Biochemist: The target is Putative cytoplasmic protein, from Enterobacterales.
Target sequence: MYTAYDRYRNPLDTGCRVMQNGSHLVGTIAAIHAENLPQDEVRHARCVELKGVNGYFAPEELMRLGRS
Starting binder, our first parent sequence: MLEIDEEKFKRVAKEALDRAKEVFKENELSKDEKFDLAFNFLAEEILYNFFGKPYDPDENYEPPEERKKQYEEIVEEFLKGQ

The predicted pose of the binder on its target:
Amino acid sequence: MYTAYDRYRNPLDTGCRVMQNGSHLVGTIAAIHAENLPQDEVRHARCVELKGVNGYFAPEELMRLGRS
Amino acid sequence: MLEIDEEKFKRVAKEALDRAKEVFKENELSKDEKFDLAFNFLAEEILYNFFGKPYDPDENYEPPEERKKQYEEIVEEFLKGQ
């Protein structure tokens, strides 16, 4: 089992609201494609898919919003 | 450690919160989402500008508890003025 962690080490999962660091892009995680990755590679791999957004994102470039 | 340049602190904080405002303008965010975004921008900019720590994906960037409360108050006041 693998856990994707954001830029500040908050856990990510499908349905999490996130912002891409360095841009104004805010989206919702549609999927995390990490099942074939070693745990220590997950944060750096472009494995996160956002709903309605083309491309893949690394967990480490995202910031989870709305945790409280 | 905490004898910091108050003028630099205010400038850095304003810059961080102004960046957060730009994200607010482009996205519909709940109050809690705005709070998290602004808090993280503020904490990261202070860490970088006053403590010289570069981003490290394997390190926890959590500020000391008293500093966290200070940032929370700043962000709460900032959001009230929006």
């Amino acid at each position: 089992m693998y856990t994707a962690y954001d830029r500040y080490r908050n856990p990510l999962d499908t349905g999490c609201r996130v912002m891409q660091n360095g841009s104004h892009l805010v989206g919702t995680i549609a999927a995390i494609h990490a099942e074939n990755l070693p745990q220590d590679e997950v944060r750096h791999a472009r494995c996160v898919e956002l709903k309605g957004v083309n491309g893949y994102f690394a967990p480490e470039e995202l910031m989870r919003l709305g945790r409280s | 450690m905490l004898e910091i340049d108050e003028e630099k602190f205010k400038r850095v904080a304003k810059e961080a919160l102004d960046r957060a405002k730009e994200v607010f303008k482009e996205n519909e965010l709940s109050k809690d989402e705005k709070f998290d975004l602004a808090f993280n921008f503020l904490a990261e900019e202070i860490l970088y500008n006053f403590f010289g720590k570069p981003y490290d994906p394997d390190e926890n960037y959590e500020p000391p508890e008293e500093r966290k409360k200070q940032y929370e108050e700043i962000v709460e006041e900032f959001l009230k003025g929006q």
Every structure and every verdict we discuss is a computer prediction; no assay has measured any of it. The first candidate is V23I. V23, on the binder's helix 1, packs against the target's M19 and H24. Is the predicted binding lower or higher after this mutation?

Structural biologist: Neither; it is predicted to be essentially the same, so the parent sequence stays. I23 rests on the same M19 and H24. Both side chains are nonpolar, and the extra bulk probably adds little by itself.

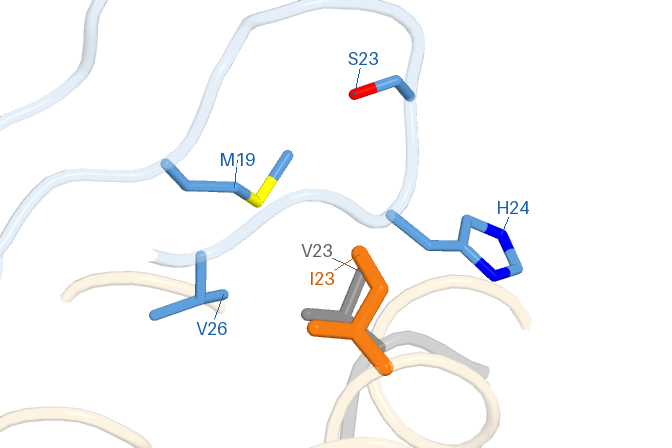
Close-up of V23I, with the old side chain in gray, the new one in orange and the target's M19, S23, H24 and V26 in blue. In every panel, a dashed line is a polar contact in that particular model; some don't hold up in repeat predictions, and the text doesn't count them.

Biochemist: Next is D36T, on helix 2 of the binder. The D36 side chain hydrogen-bonds to the backbone of the target's G66 and R67. Could you give me your verdict on the mutation: a help, a hindrance, or neither for binding?

Structural biologist: A help, by the predictions, and a plain one. D36T joins the parent sequence. T36 keeps a side-chain hydrogen bond to the backbone of G66, loses the one to R67, and now packs on the target's L65. A likely reason is that uncharged threonine, with its methyl group, suits a nonpolar leucine better than aspartate does.

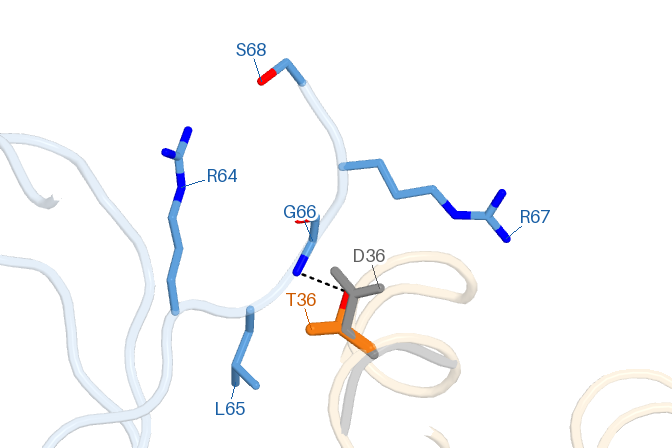
Close-up of D36T beside the target's R64, L65, G66, R67 and S68.

Biochemist: The next candidate carries E59Q, in a binder loop. There it is the backbone of E59 that hydrogen-bonds to the target's R9. Does the mutation give better predicted affinity than the parent sequence has?

Structural biologist: No, about equal predicted affinity, and the parent sequence is unchanged. Q59 only grazes R9, without the hydrogen bond. This contact seems to carry little weight, which would explain why losing both it and the negative charge costs nothing visible.

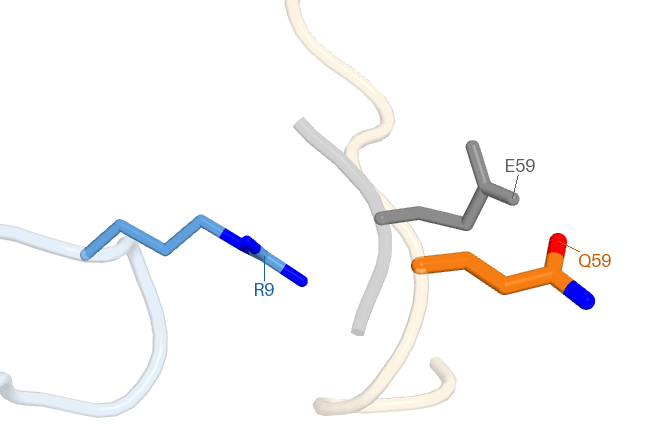
Close-up of E59Q, with the target's R9.

Biochemist: Now a double candidate, N40M+Y55D. On helix 2, N40 packs on the target's Y8 and M63. In a loop, Y55 packs on R7, and its side chain hydrogen-bonds to the R7 backbone and to R43. Is this variant predicted to be the better binder?

Structural biologist: No, it is predicted worse, so neither mutation is kept. M40 still packs on Y8 and M63, but D55 has no steady contact with the target. The binder's P57 also loses its backbone hydrogen bond to R43, while Y48 gains one to R7. The loss of the large aromatic ring at 55 may be part of the cause, but the pair was tried together, so the blame can't be divided.

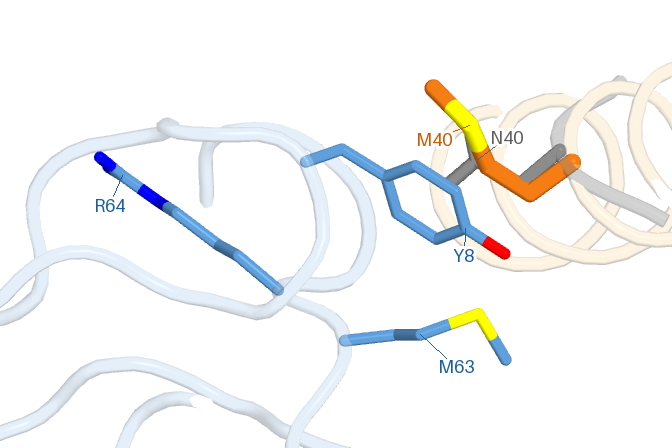
Close-up of N40M, with the target's Y8, M63 and R64.

Biochemist: Position 55 returns in I4L+Y55L. I4 has no steady contact with the target, and Y55 has the R7 and R43 contacts we just described. Is predicted binding lower or higher with both mutations?

Structural biologist: Neither; the prediction is essentially level, and the parent sequence stands. L4 remains without contact. L55 gives up the hydrogen bonds but packs on the target's R7 and Y8. Perhaps a sizeable nonpolar side chain can make up for the lost polar contacts here, though I4L changed at the same time.

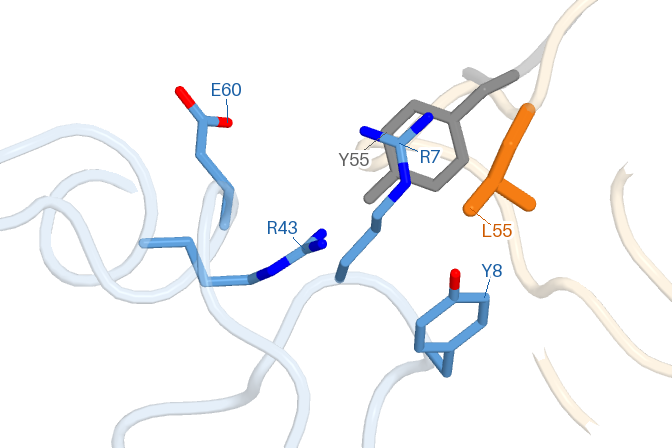
Close-up of Y55L, with the target's R7, Y8, R43 and E60.

Biochemist: D58Q is also in that loop. The backbone of D58 hydrogen-bonds to the target's R9. What is your verdict on this one: a help, a hindrance, or neither?

Structural biologist: Neither, really, as far as the predictions go, and D58 stays in the parent sequence. The backbone of Q58 makes the same hydrogen bond to R9. Since the backbone does that work, swapping the side chain probably matters little.

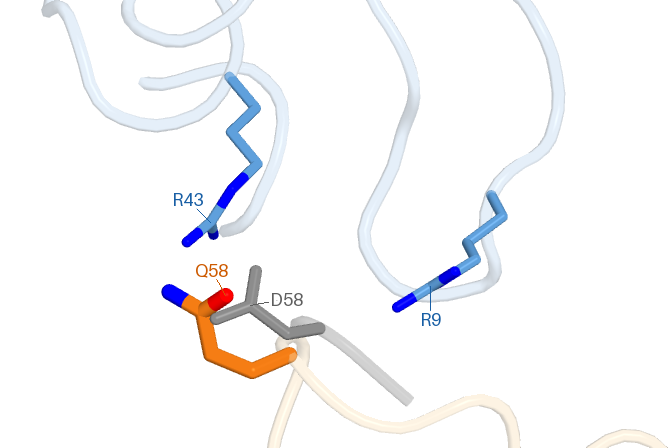
Close-up of D58Q, with the target's R9 and R43.

Biochemist: Then a triple candidate, E26P+E33D+E44A. E26, on helix 1, packs on and hydrogen-bonds to the target's H24. On helix 2, E33 forms a salt bridge with R17 and packs on R17 and L65, while E44 forms a salt bridge with R7 and hydrogen-bonds to Y8. Does this give better predicted affinity than the parent sequence has?

Structural biologist: No, far poorer predicted affinity, and all three mutations are dropped. The model no longer places the binder dependably on the target, so there are no new contacts to read. Removing the charge at 44 and shortening the acid at 33 could both weaken the pairing with arginines, but the three can't be separated.

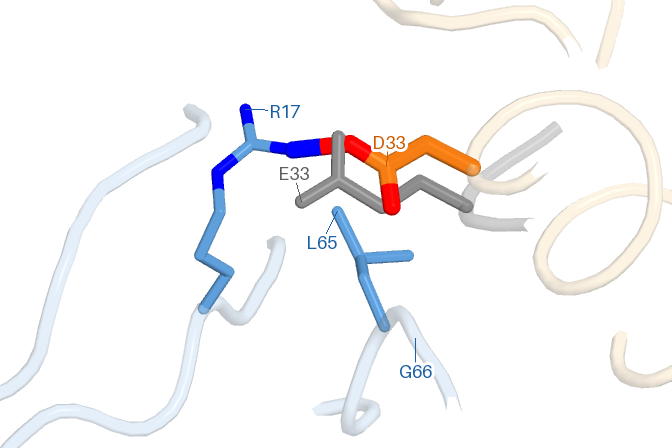
Close-up of E33D, with the target's R17, L65 and G66.

Biochemist: Another triple is L2P+V23I+L37I. L2 has no steady target contact, V23 packs on M19 and H24, and L37, on helix 2, packs on M19 and L65. Is this variant predicted to be the better binder?

Structural biologist: Yes, predicted better, by a plain margin, and all three mutations enter the parent sequence. P2 still has no contact and I23 keeps its two. I37 holds M19 and L65 and adds M63. Elsewhere in the binder, D32 now packs on G66, T36 on M63 and E44 on Y8. Fuller nonpolar packing may explain the gain, but V23I alone made no difference, and neither L2P nor L37I was tested alone.

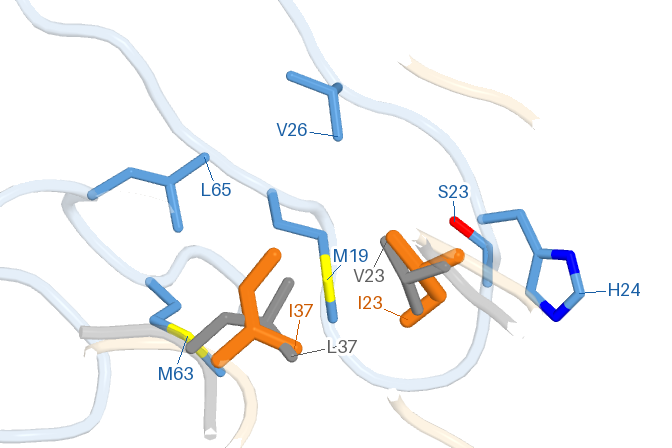
Close-up of L37I and V23I, with the target's M19, S23, H24, V26, M63 and L65.

Biochemist: K21R comes next, on helix 1, where K21 has no steady contact with the target. Is predicted binding lower or higher?

Structural biologist: Neither; the two are predicted to be about equal, and K21 stays. R21 makes no steady contact either. One positive side chain replaces another away from the target, so little change is to be expected.

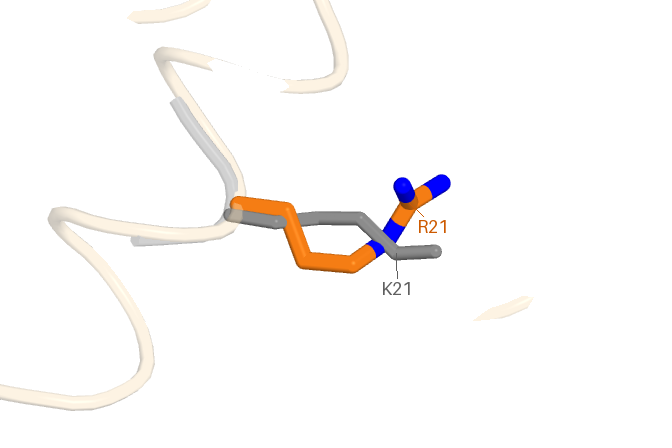
Close-up of K21R, where no target residue is close enough to be drawn.

Biochemist: R19E, also on helix 1, reverses a charge. R19 has no steady target contact. A help, a hindrance, or neither?

Structural biologist: Neither, on the predictions, so R19 remains in the parent sequence. E19 just reaches the target's H24, and so slight a touch probably adds little.

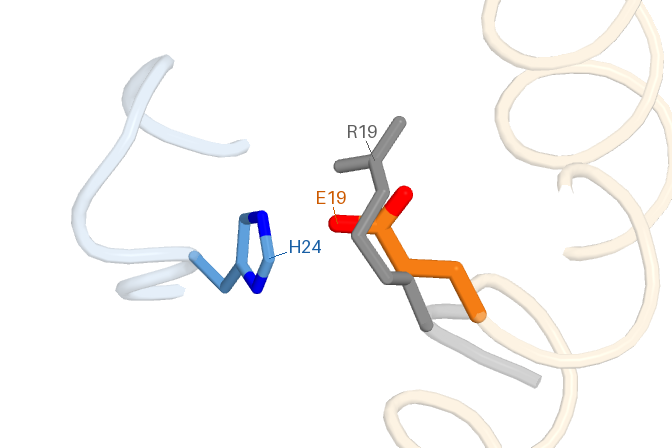
Close-up of R19E, with the target's H24.

Biochemist: The next candidate is N27L+E33Q+E44Q. The N27 side chain hydrogen-bonds to the backbone of H24, and the residue packs on V26. E33 still has its salt bridge with R17, and E44 has its own with R7 plus contacts to Y8. Does this variant have better predicted affinity than the parent sequence?

Structural biologist: No, far poorer, according to the predictions, and none of it is carried forward. Again the model gives no trustworthy placement, so the new contacts are unknown. Glutamine is close to glutamate in size but has no charge, so losing two salt bridges to arginines is a reasonable suspect. N27L remains another.

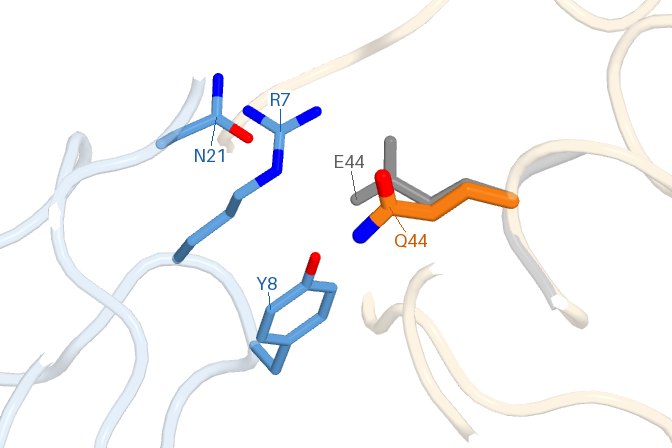
Close-up of E44Q, the variant laid onto the earlier design's pose, with the target's R7, Y8 and N21.

Biochemist: R19E returns with a partner in R19E+E59K. R19 has no steady contact, and E59 now only brushes the target's R9. Is this the better binder, by prediction?

Structural biologist: No, predicted comparable, and the parent sequence is kept. E19 now packs on and hydrogen-bonds to H24. K59 still only brushes R9, and the binder's N60 loses a hydrogen bond to R9. A gain and a loss may offset each other, though the contacts can't prove it.

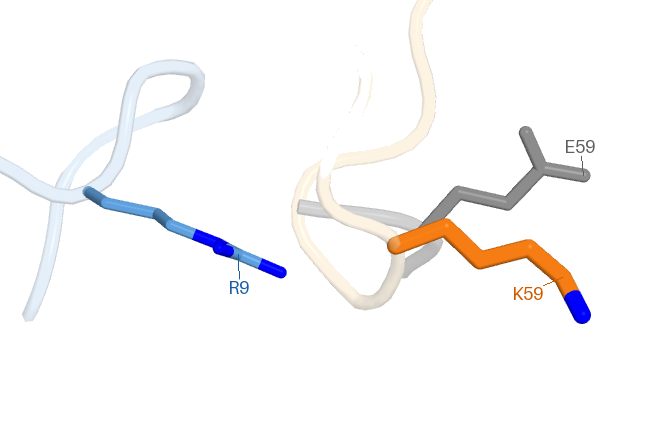
Close-up of E59K, with the target's R9.

Biochemist: M1G+F39Y changes the binder's first residue and one on helix 2. Neither M1 nor F39 has a steady target contact. Is predicted binding lower or higher?

Structural biologist: Higher, by a plain margin in the predictions, so both mutations join the parent sequence. Yet G1 and Y39 touch nothing on the target either, and N60 loses its hydrogen bond to R9. The contacts don't explain this gain, nor do they show which mutation matters.

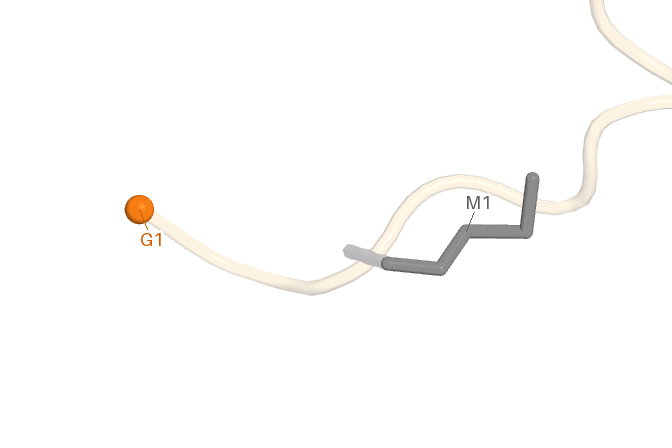
Close-up of M1G, the old binder laid onto the new pose, where no target residue is close enough to be drawn.

Biochemist: Now E26K+E28P+N60D. E26 packs on and hydrogen-bonds to H24, the backbone of E28 hydrogen-bonds to R17, and N60 lies at the edge of R9. Your verdict: a help, a hindrance, or neither?

Structural biologist: Neither; the predictions put it level with the parent sequence, which stays. K26 loses H24, the backbone of P28 keeps its hydrogen bond to R17, and D60 is still at the edge of R9. The E26 contact may therefore be dispensable, unless another of the mutations compensates.

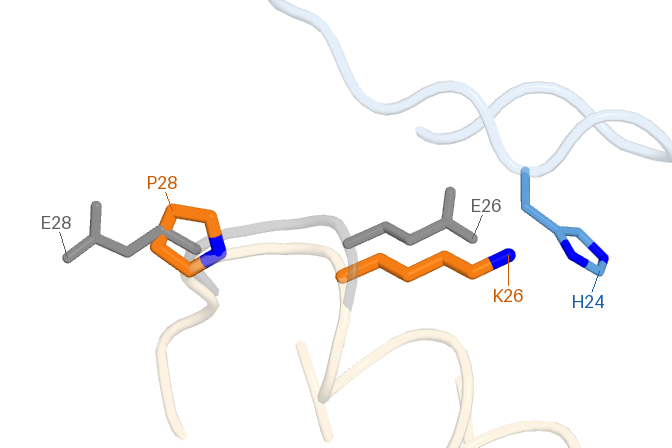
Close-up of E28P and E26K, with the target's H24.

Biochemist: N60D is then tried alone, from the same marginal position near R9. Does it give better predicted affinity than the parent sequence has?

Structural biologist: No, about equal predicted affinity, so N60 stays. D60 comes no closer to R9. Opposite charges should attract, but the contact is probably too slight for that to count.

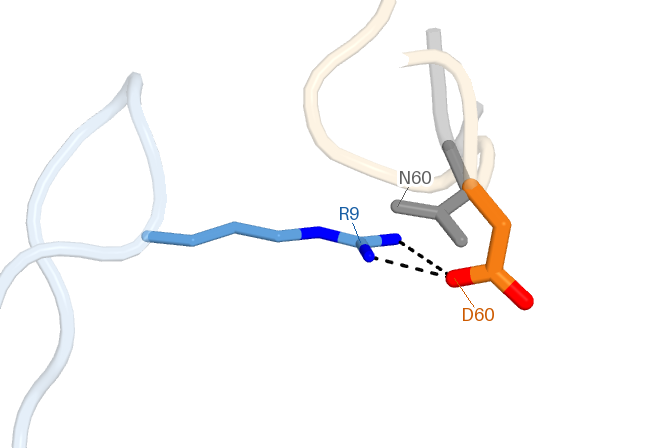
Close-up of N60D, with the target's R9.

Biochemist: And R19E by itself, on the current parent sequence, where R19 still has no steady contact. Is it predicted to be the better binder?

Structural biologist: No, predicted comparable, and R19 is retained. E19 packs on H24, yet this contact at the rim seems to add little, as in both earlier candidates with this mutation.

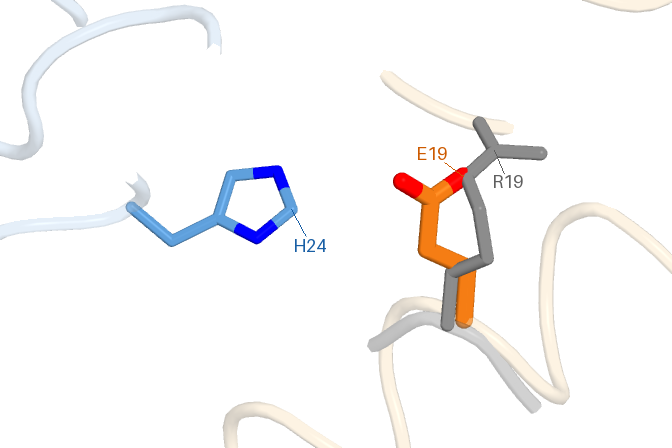
Close-up of R19E, with the target's H24.

Biochemist: Which design finishes best, then?

Structural biologist: The parent sequence that took in M1G+F39Y. It carries M1G, L2P, V23I, D36T, L37I and F39Y, and is predicted to bind far better than the starting design.
Final binder: GPEIDEEKFKRVAKEALDRAKEIFKENELSKDEKFTIAYNFLAEEILYNFFGKPYDPDENYEPPEERKKQYEEIVEEFLKGQ

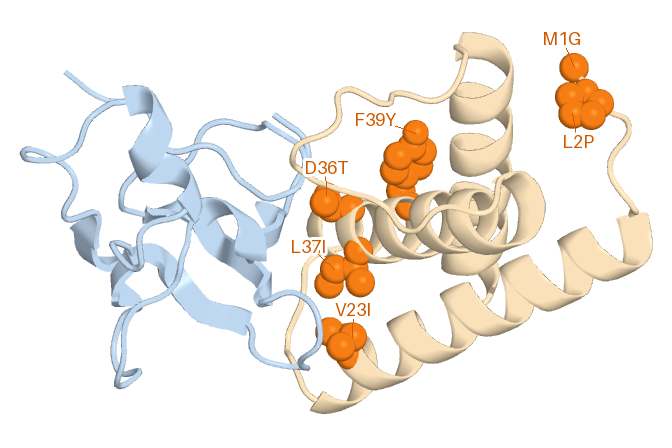
The whole final complex, with the target in pale blue, the binder in pale orange, and the side chains that differ from the start as orange spheres.

Biochemist: So what does this target want from a binder?

Structural biologist: The predictions favor a nonpolar strip on helix 2, with I37 and F41 against the target's M19 and M63, and I37 also reaching L65. On helix 1, position 23 accepts valine or isoleucine. At 36, small, uncharged threonine is favored over aspartate, the clearest single lesson because it was tested alone.

Around that strip, the target offers arginines. Glutamates at 33 and 44 pair with R17 and R7, and both candidates that altered the two together fell far behind. Keep both, though other mutations came along each time and neither position was isolated. At 55, a large side chain that packs on R7 looks safer than aspartate; tyrosine and leucine both held up, with the same caution about partners.

Avoid spending much effort on the rim. Changes at 19, 58, 59 and 60 made no visible difference, even when they altered charge near H24 or R9. And leave room for surprises: M1G+F39Y helped in the predictions without touching the target.